The target is a DUF3861 family protein from Flavobacteriales, and the sequence used here may represent a single domain of it. The binder is an antibody Fv.

Target sequence: MGKKSNKYKLSLELIELIRPDNSEYLPIVIEFDNHDNIFKIIERMKKRNRFKTEQQSVEFAIGLKLFSEVMLKNKDNPLFE

Starting design: VH: EVQLEQSGAELMKPGASVKISCKATGYDDTSSPMEWIKQRPGHSLEWIGEIIPLVSAIYYNEKVKGKVTFTADASSNTAYMQLSSLTSEDSAVYYCAREEVDNYYWGQGTTLTVSS VL: DIELTQSPATLSVTPGDSVSLSCRASQSVDDWLHWYQQKSHESPRLLIKYATTRSSGIPSRFSGSGSGTDFTLSINSVETEDFGVYFCQQTGSLPITFGGGTKLDIK

Structure prediction before any mutation:
Amino acid sequence: MGKKSNKYKLSLELIELIRPDNSEYLPIVIEFDNHDNIFKIIERMKKRNRFKTEQQSVEFAIGLKLFSEVMLKNKDNPLFE
Amino acid sequence: EVQLEQSGAELMKPGASVKISCKATGYDDTSSPMEWIKQRPGHSLEWIGEIIPLVSAIYYNEKVKGKVTFTADASSNTAYMQLSSLTSEDSAVYYCAREEVDNYYWGQGTTLTVSS
Amino acid sequence: DIELTQSPATLSVTPGDSVSLSCRASQSVDDWLHWYQQKSHESPRLLIKYATTRSSGIPSRFSGSGSGTDFTLSINSVETEDFGVYFCQQTGSLPITFGGGTKLDIK
Repeated sequence: MGKKSNKYKLSLELIELIRPDNSEYLPIVIEFDNHDNIFKIIERMKKRNRFKTEQQSVEFAIGLKLFSEVMLKNKDNPLFE
Repeated sequence: EVQLEQSGAELMKPGASVKISCKATGYDDTSSPMEWIKQRPGHSLEWIGEIIPLVSAIYYNEKVKGKVTFTADASSNTAYMQLSSLTSEDSAVYYCAREEVDNYYWGQGTTLTVSS
Repeated sequence: DIELTQSPATLSVTPGDSVSLSCRASQSVDDWLHWYQQKSHESPRLLIKYATTRSSGIPSRFSGSGSGTDFTLSINSVETEDFGVYFCQQTGSLPITFGGGTKLDIK
């Protein structure tokens, strides 16, 4: 029972805005758990080769796992009806 | 513990259509692909294709082009495979399987018999 | 499509023997090769994932080796419960494909 989840770090950093403003946006760094080996899922998605670019496969895989884990941990949240 | 429960055996006439269901219980991560596999006696296992229920992302084996349609109901964690224009070559055991990185779960199989 | 060629087609052994089953891919699948056992009238059971990693609950007498195009499933000291068909599966390229199987008969 003790073994639960893989641990990950993800950072998001703004490179350029379409409409620049006077605000400064610090990088967002999150640490999160996921029950899957996301790197293997990324490789699987690349091998499926269903997107125009490999980068889109990576983006899709990461987004899918982030979304699904939040949904799984929050099943009774009305947002996920 | 994930379990995949398939609908029961089907006896069909040529030219008909049939819909086989696969319900997942014990784990509701609908971001994992649901795979469909055909097994005929004396033949290799044949991958039919997959669906990711959460987003309805579907991939068909080219060999089943026009024969098979996948659907899914993420809210009930159930995937469906419809076979159309049945022939005797469609007689087989059909499995659903859930592909996960660390695990691969198989349903009990659904026997389809197509006879005149 | 990537063809998986398994050999031998049939293998008859006495309990206690050690055996090796071969699976060859027509082109590289890296380590995206998996081994299954299927007994009569049952669904397949995953034994080895990613060429070398035993699936949960699989006895240590089963082991896998290889990468790329040449893969081996080894069973050390076969038991009577091990008879059945063994097949390999690749998931490294679509379409997903399976080997033709090796039938393990226990004498």

Numbering runs sequentially along each chain, and residues named without a chain belong to the target. The site is largely helical. It combines a basic stretch (K40, R44, K47, R48 and the loop residue R50) with a mostly hydrophobic patch (L64, F67, M71 and L72). K65 and S68 offer polar partners within that patch, and H35 and D36 lie in a loop at its edge. All structures and binding outcomes here are computed, not measured.

In round 1, heavy-chain D28->F + light-chain D30->G reduces predicted target engagement relative to the starting design. Heavy-chain position 28, in CDR-H1, only grazes L72 as either aspartate or phenylalanine, so the ring adds little. The glycine in CDR-L1 gives up a salt bridge to K47. Elsewhere, R48 loses its salt bridge with heavy-chain E35 and its packing with heavy-chain E50. The cost cannot be assigned to either substitution, and the starting design remains the working design.

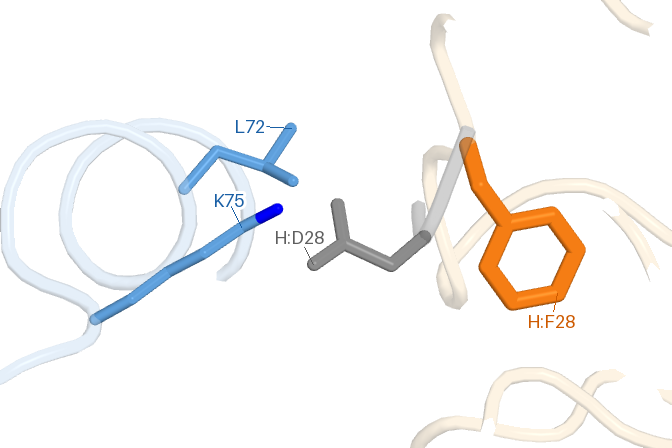
Heavy-chain D28->F beside target L72 and K75, with the old side chain in gray, the new one in orange and target residues in blue. Throughout, dashed lines are the polar contacts of just the one model drawn; the text goes by what most predictions agree on, which may be fewer bonds.

Round 2, light-chain L94->S, is a predicted improvement and becomes the working design. The CDR-L3 leucine rests against R48. Serine keeps that contact and adds a hydrogen bond to R50, which also gains a salt bridge with heavy-chain E50. A small polar residue probably suits this spot because it leaves the arginines room to reach their partners.

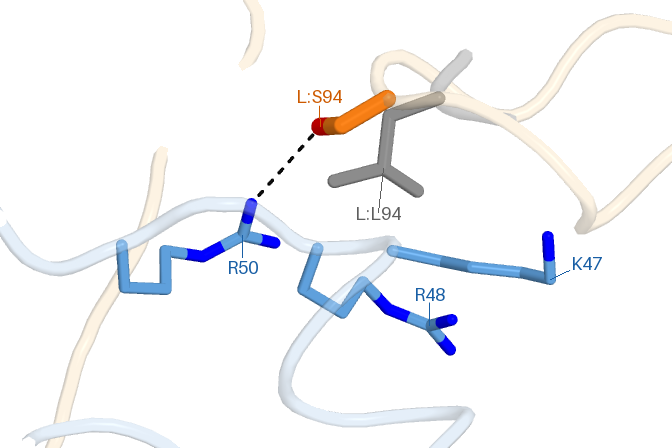
Light-chain L94->S with target K47, R48 and R50.

The outcome of heavy-chain D29->A + E99->T in round 3 is a large loss of predicted binding, and the pair is dropped. In the working design, heavy-chain D29 hydrogen-bonds to H35 and pairs with K65, although it lies close to the like-charged D36. Heavy-chain E99, in CDR-H3, makes a backbone hydrogen bond with R44 and a salt bridge with R48. The variant cannot be placed reliably on the target, so its contacts are unknown. Removing two acids that face basic residues is a plausible cause.

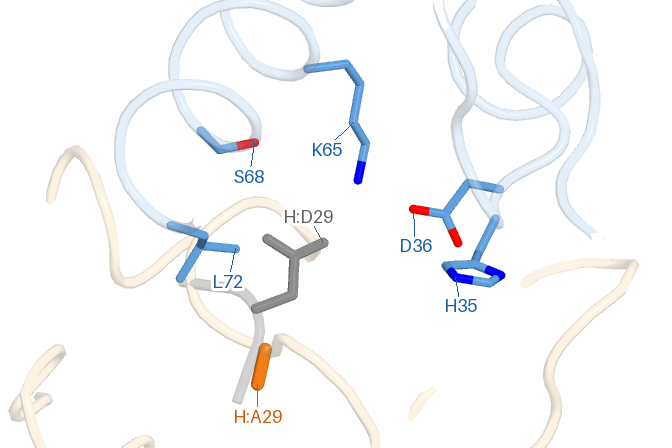
Heavy-chain D29->A with target H35, D36, K65, S68 and L72.

Predicted affinity following heavy-chain L54->R in round 4 is much lower, so the leucine stays. From CDR-H2, it lies against F67, S68 and M71. Arginine still reaches F67 and M71 but exchanges S68 for L64, and the hydrogen bond from heavy-chain D29 to H35 disappears. The likely penalty is a charged group placed on a nonpolar surface with no acid to pair with.

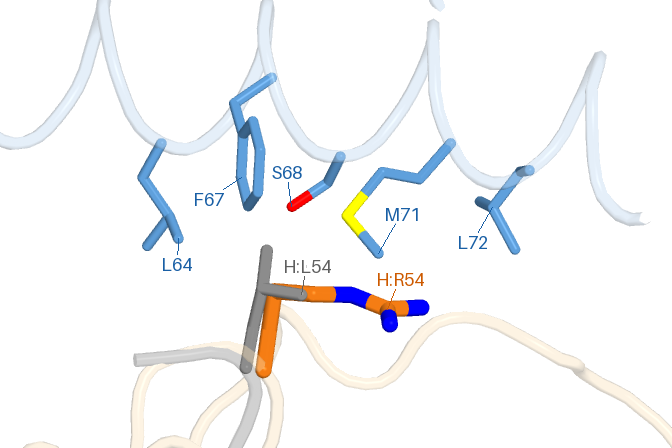
Heavy-chain L54->R with target L64, F67, S68, M71 and L72.

In round 5, heavy-chain P33->A sharply reduces modelled engagement and is not retained. The CDR-H1 proline sits against R44, whereas alanine makes no consistent contact with the target. Alanine may be too small to fill the space here or to support the surrounding loops.

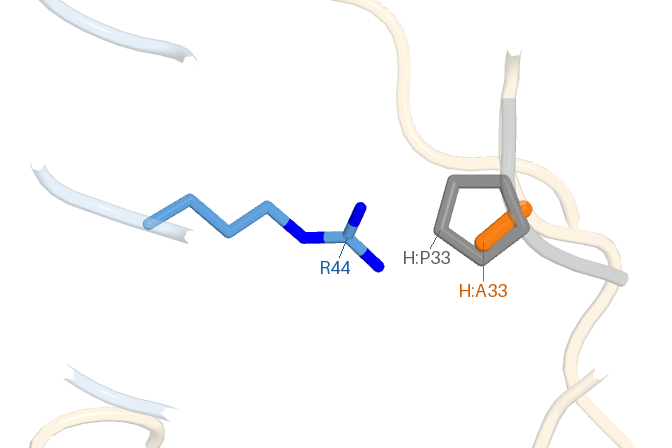
Heavy-chain P33->A with target R44.

Round 6, light-chain S94->N, is a large predicted regression, and serine is kept. Asparagine only brushes K47 and R48, giving up the serine's packing with R48 and hydrogen bond to R50. Heavy-chain contacts go too: P33 leaves R44, and the salt bridges from E50 to target R50 and from E99 to target R48 are lost. Polarity alone appears insufficient, and the larger amide may disturb the arrangement of the arginines.

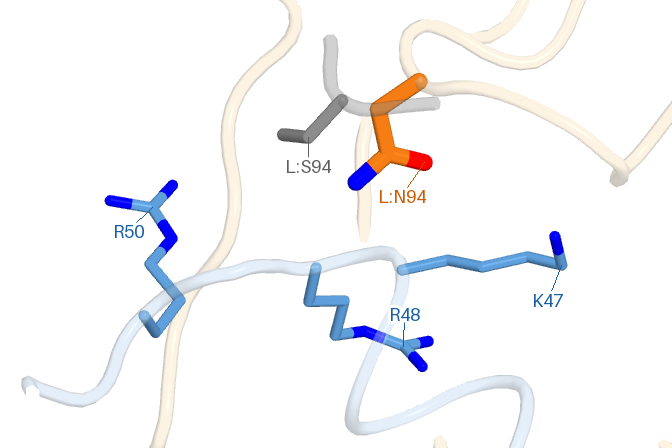
Light-chain S94->N with target K47, R48 and R50.

In round 7, the outcome of heavy-chain S56->N + heavy-chain Y104->F + light-chain D30->E is a gain in predicted binding, and all three enter the working design. Neither heavy-chain position, in CDR-H2 and CDR-H3 respectively, engages the target consistently before or after. The light-chain glutamate keeps the aspartate's salt bridge to K47. These contacts do not explain the gain, which belongs to the set as a whole.

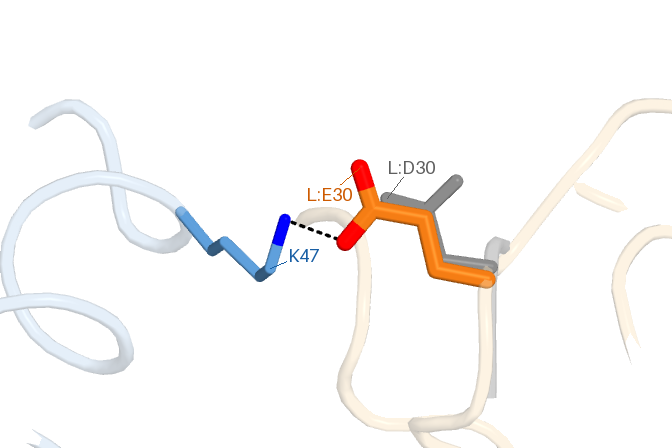
Light-chain D30->E with target K47.

Computed affinity after light-chain E30->K in round 8 falls steeply, and the substitution is discarded. The salt bridge with K47 gives way to two lysines in close proximity. Repulsion is the natural reading, particularly along a helix already rich in positive charge.

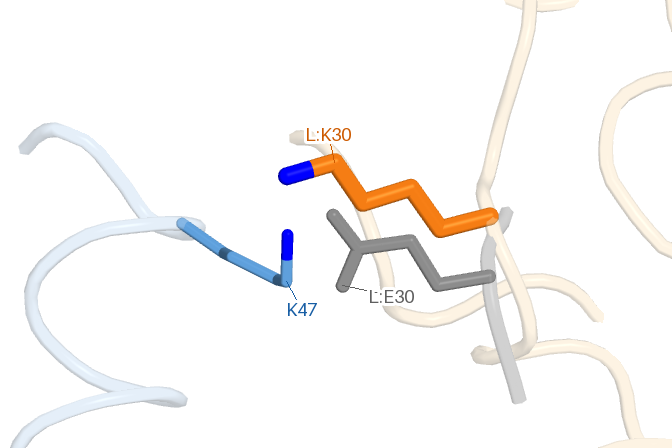
Light-chain E30->K with target K47.

In round 9, light-chain S94->K + I96->V greatly reduces predicted engagement, leaving the working design unchanged. Beforehand, the serine contacts R48 and R50, while the isoleucine, also in CDR-L3, is only in marginal contact with R48. No dependable binding mode emerges for the variant. A long cationic side chain beside these arginines is the more obvious suspect, but the valine is not tested separately.

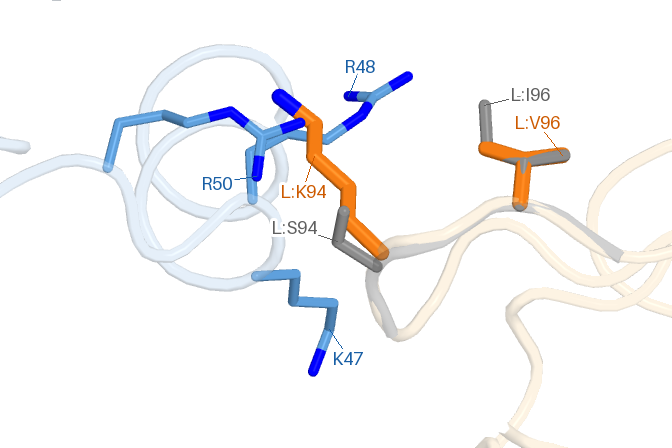
Light-chain S94->K + I96->V, overlaid on the earlier design's pose, with target K47, R48 and R50.

Round 10, heavy-chain S31->L, is a severe regression in modelled binding and is set aside. This CDR-H1 serine lies against L64 and hydrogen-bonds to K65 and S68. Leucine retains only a packing contact with S68. Despite the hydrophobic surroundings, the position seems to need a compact side chain that can form hydrogen bonds.

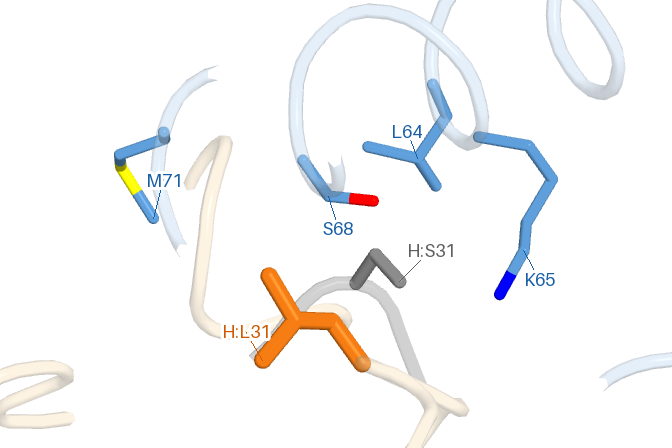
Heavy-chain S31->L with target L64, K65, S68 and M71.

The outcome of heavy-chain P33->L in round 11 is no real change in predicted binding, so proline remains. Leucine meets R44 as proline does, and heavy-chain E100 is no longer close to the like-charged D36. Together with the alanine result, this suggests that nonpolar bulk matters more here than the proline ring itself.

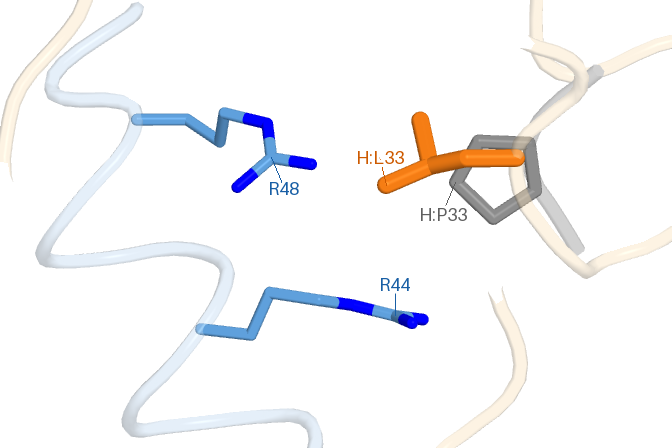
Heavy-chain P33->L with target R44 and R48.

Predicted affinity following heavy-chain D29->G + light-chain I96->L in round 12 is about the same, and the pair is not adopted. Glycine loses the aspartate's contacts with H35, K65 and L72, but also escapes its proximity to D36. Heavy-chain D28 now packs against L72, and the new leucine meets R48 more fully than isoleucine does, while heavy-chain I52 loses contact with F60. Gains and losses may cancel. Heavy-chain D29 is dispensable in this context, which points toward heavy-chain E99->T as the larger problem in round 3 without proving it.

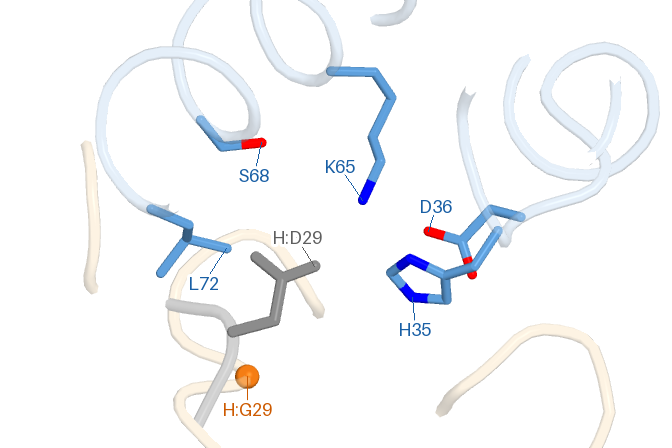
Heavy-chain D29->G with target H35, D36, K65, S68 and L72.

In round 13, heavy-chain S32->A + light-chain P95->V improves predicted engagement, and both are carried forward. Neither position, in CDR-H1 and CDR-L3 respectively, holds a stable target contact in either form, yet the interface around R44 reorganizes. Light-chain T91 gains packing and a backbone hydrogen bond with R44, while heavy-chain P33 loses touch with it. Heavy-chain E99 trades its backbone hydrogen bond with R44 for a salt bridge, and heavy-chain E100 is no longer near D36. The benefit is probably indirect, through loop shape, and cannot be divided between the substitutions.

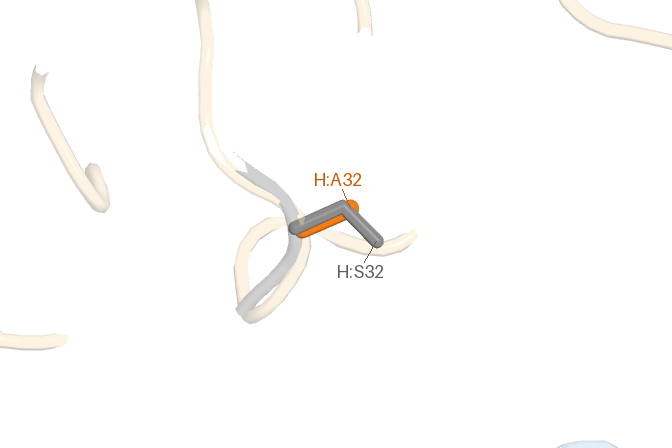
Heavy-chain S32->A, with no target residue close enough to be drawn.

Round 14, light-chain E30->G, brings no appreciable predicted change, and glutamate stays in the working design. Glycine abandons the K47 salt bridge and makes no regular contact in its place. That bridge therefore seems to contribute little, and the lysine penalty in round 8 more likely reflects added repulsion than lost attraction.

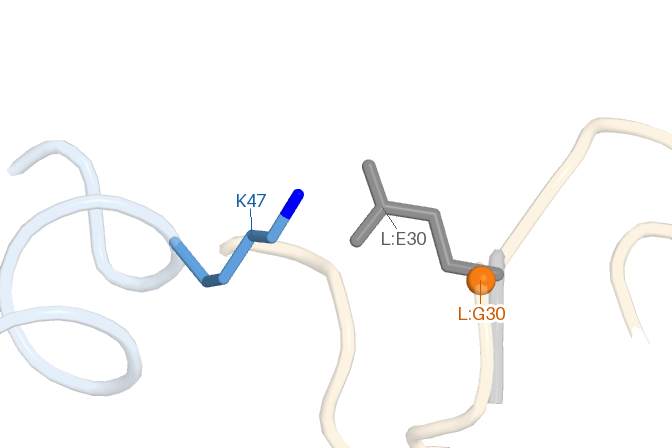
Light-chain E30->G with target K47.

The outcome of heavy-chain Y27->W + V101->I in round 15 is essentially unchanged predicted binding, and neither is retained. In CDR-H1, tryptophan keeps the tyrosine's packing with H35 and reaches L72, but lacks its hydrogen bond to H35. In CDR-H3, isoleucine adds R44 to the valine's contacts with K40 and I41. R44 regains its packing with heavy-chain P33 and backbone hydrogen bond with heavy-chain E99, and light-chain W32 meets K47. Against this, R44 loses its hydrogen bond with light-chain T91, and R48 loses the heavy-chain E35 salt bridge and heavy-chain E50 packing. The extra bulk appears to redistribute contacts without net benefit.

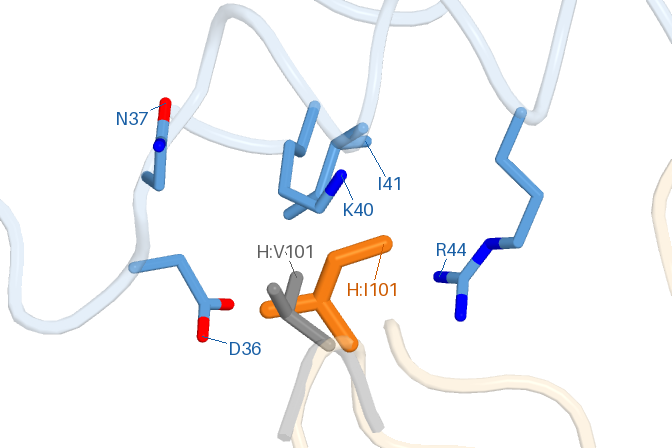
Heavy-chain V101->I with target D36, N37, K40, I41 and R44.

Modelled affinity following heavy-chain Y27->R + heavy-chain Y59->K + light-chain Y50->F in round 16 is lower, and the set is dropped. The arginine loses the tyrosine's hold on H35. The lysine, in CDR-H2, lies against R48, whereas the tyrosine it replaces meets R50. The CDR-L2 ring only skims K40 in either form. Heavy-chain D29 loses H35 and L72, and heavy-chain E35 loses its R48 salt bridge. Renewed contacts from heavy-chain P33 and E99 to R44, and from light-chain W32 to K47, do not compensate. Added positive charge may be responsible, although no substitution is isolated.

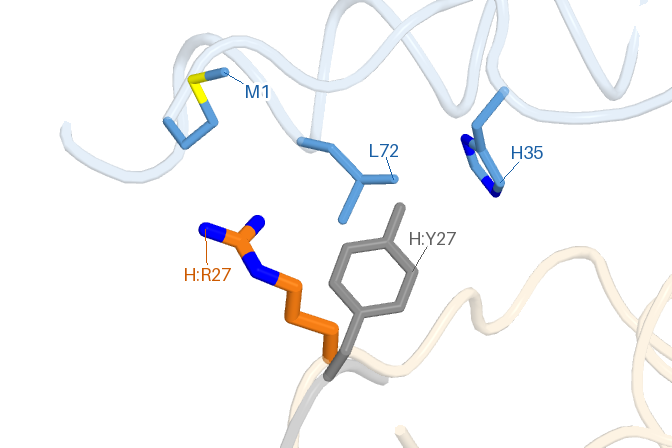
Heavy-chain Y27->R with target M1, H35 and L72.

The best design overall is that of round 13, carrying heavy-chain S32->A + S56->N + Y104->F and light-chain D30->E + L94->S + P95->V. It is predicted to bind far better than the starting design, with a confidently modelled interface.

Final design: VH: EVQLEQSGAELMKPGASVKISCKATGYDDTSAPMEWIKQRPGHSLEWIGEIIPLVNAIYYNEKVKGKVTFTADASSNTAYMQLSSLTSEDSAVYYCAREEVDNFYWGQGTTLTVSS VL: DIELTQSPATLSVTPGDSVSLSCRASQSVEDWLHWYQQKSHESPRLLIKYATTRSSGIPSRFSGSGSGTDFTLSINSVETEDFGVYFCQQTGSSVITFGGGTKLDIK

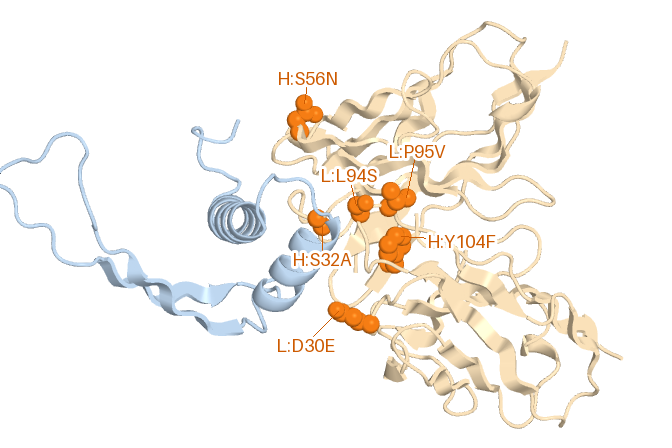
The whole final complex, with the target in pale blue, the binder in pale orange and side chains that differ from the start as orange spheres.

For this target, the predictions favor a binder that meets R44, R48 and R50 with acids, here heavy-chain E35, E50 and E99, supported by backbone hydrogen bonds from CDR-L3. Light-chain position 94 does best as serine, which fits against K47, R48 and R50 where leucine and asparagine fare worse. The patch of F60, L64, F67 and M71 is covered by the aliphatic heavy-chain I52, L54 and V55, while heavy-chain S31 supplies a small polar partner for K65 and S68. Heavy-chain position 33 needs the nonpolar bulk of proline or leucine. At the edges, designs fare well with an aromatic heavy-chain residue 27 against H35 and a branched aliphatic heavy-chain residue 101 against K40 and I41. The salt bridges from light-chain E30 and heavy-chain D29 appear optional, and residues without direct contacts are worth varying. The predictions disfavor positive charge facing the basic stretch or the hydrophobic patch, larger side chains in place of either contacting serine at heavy-chain 31 and light-chain 94, and alanine at heavy-chain position 33.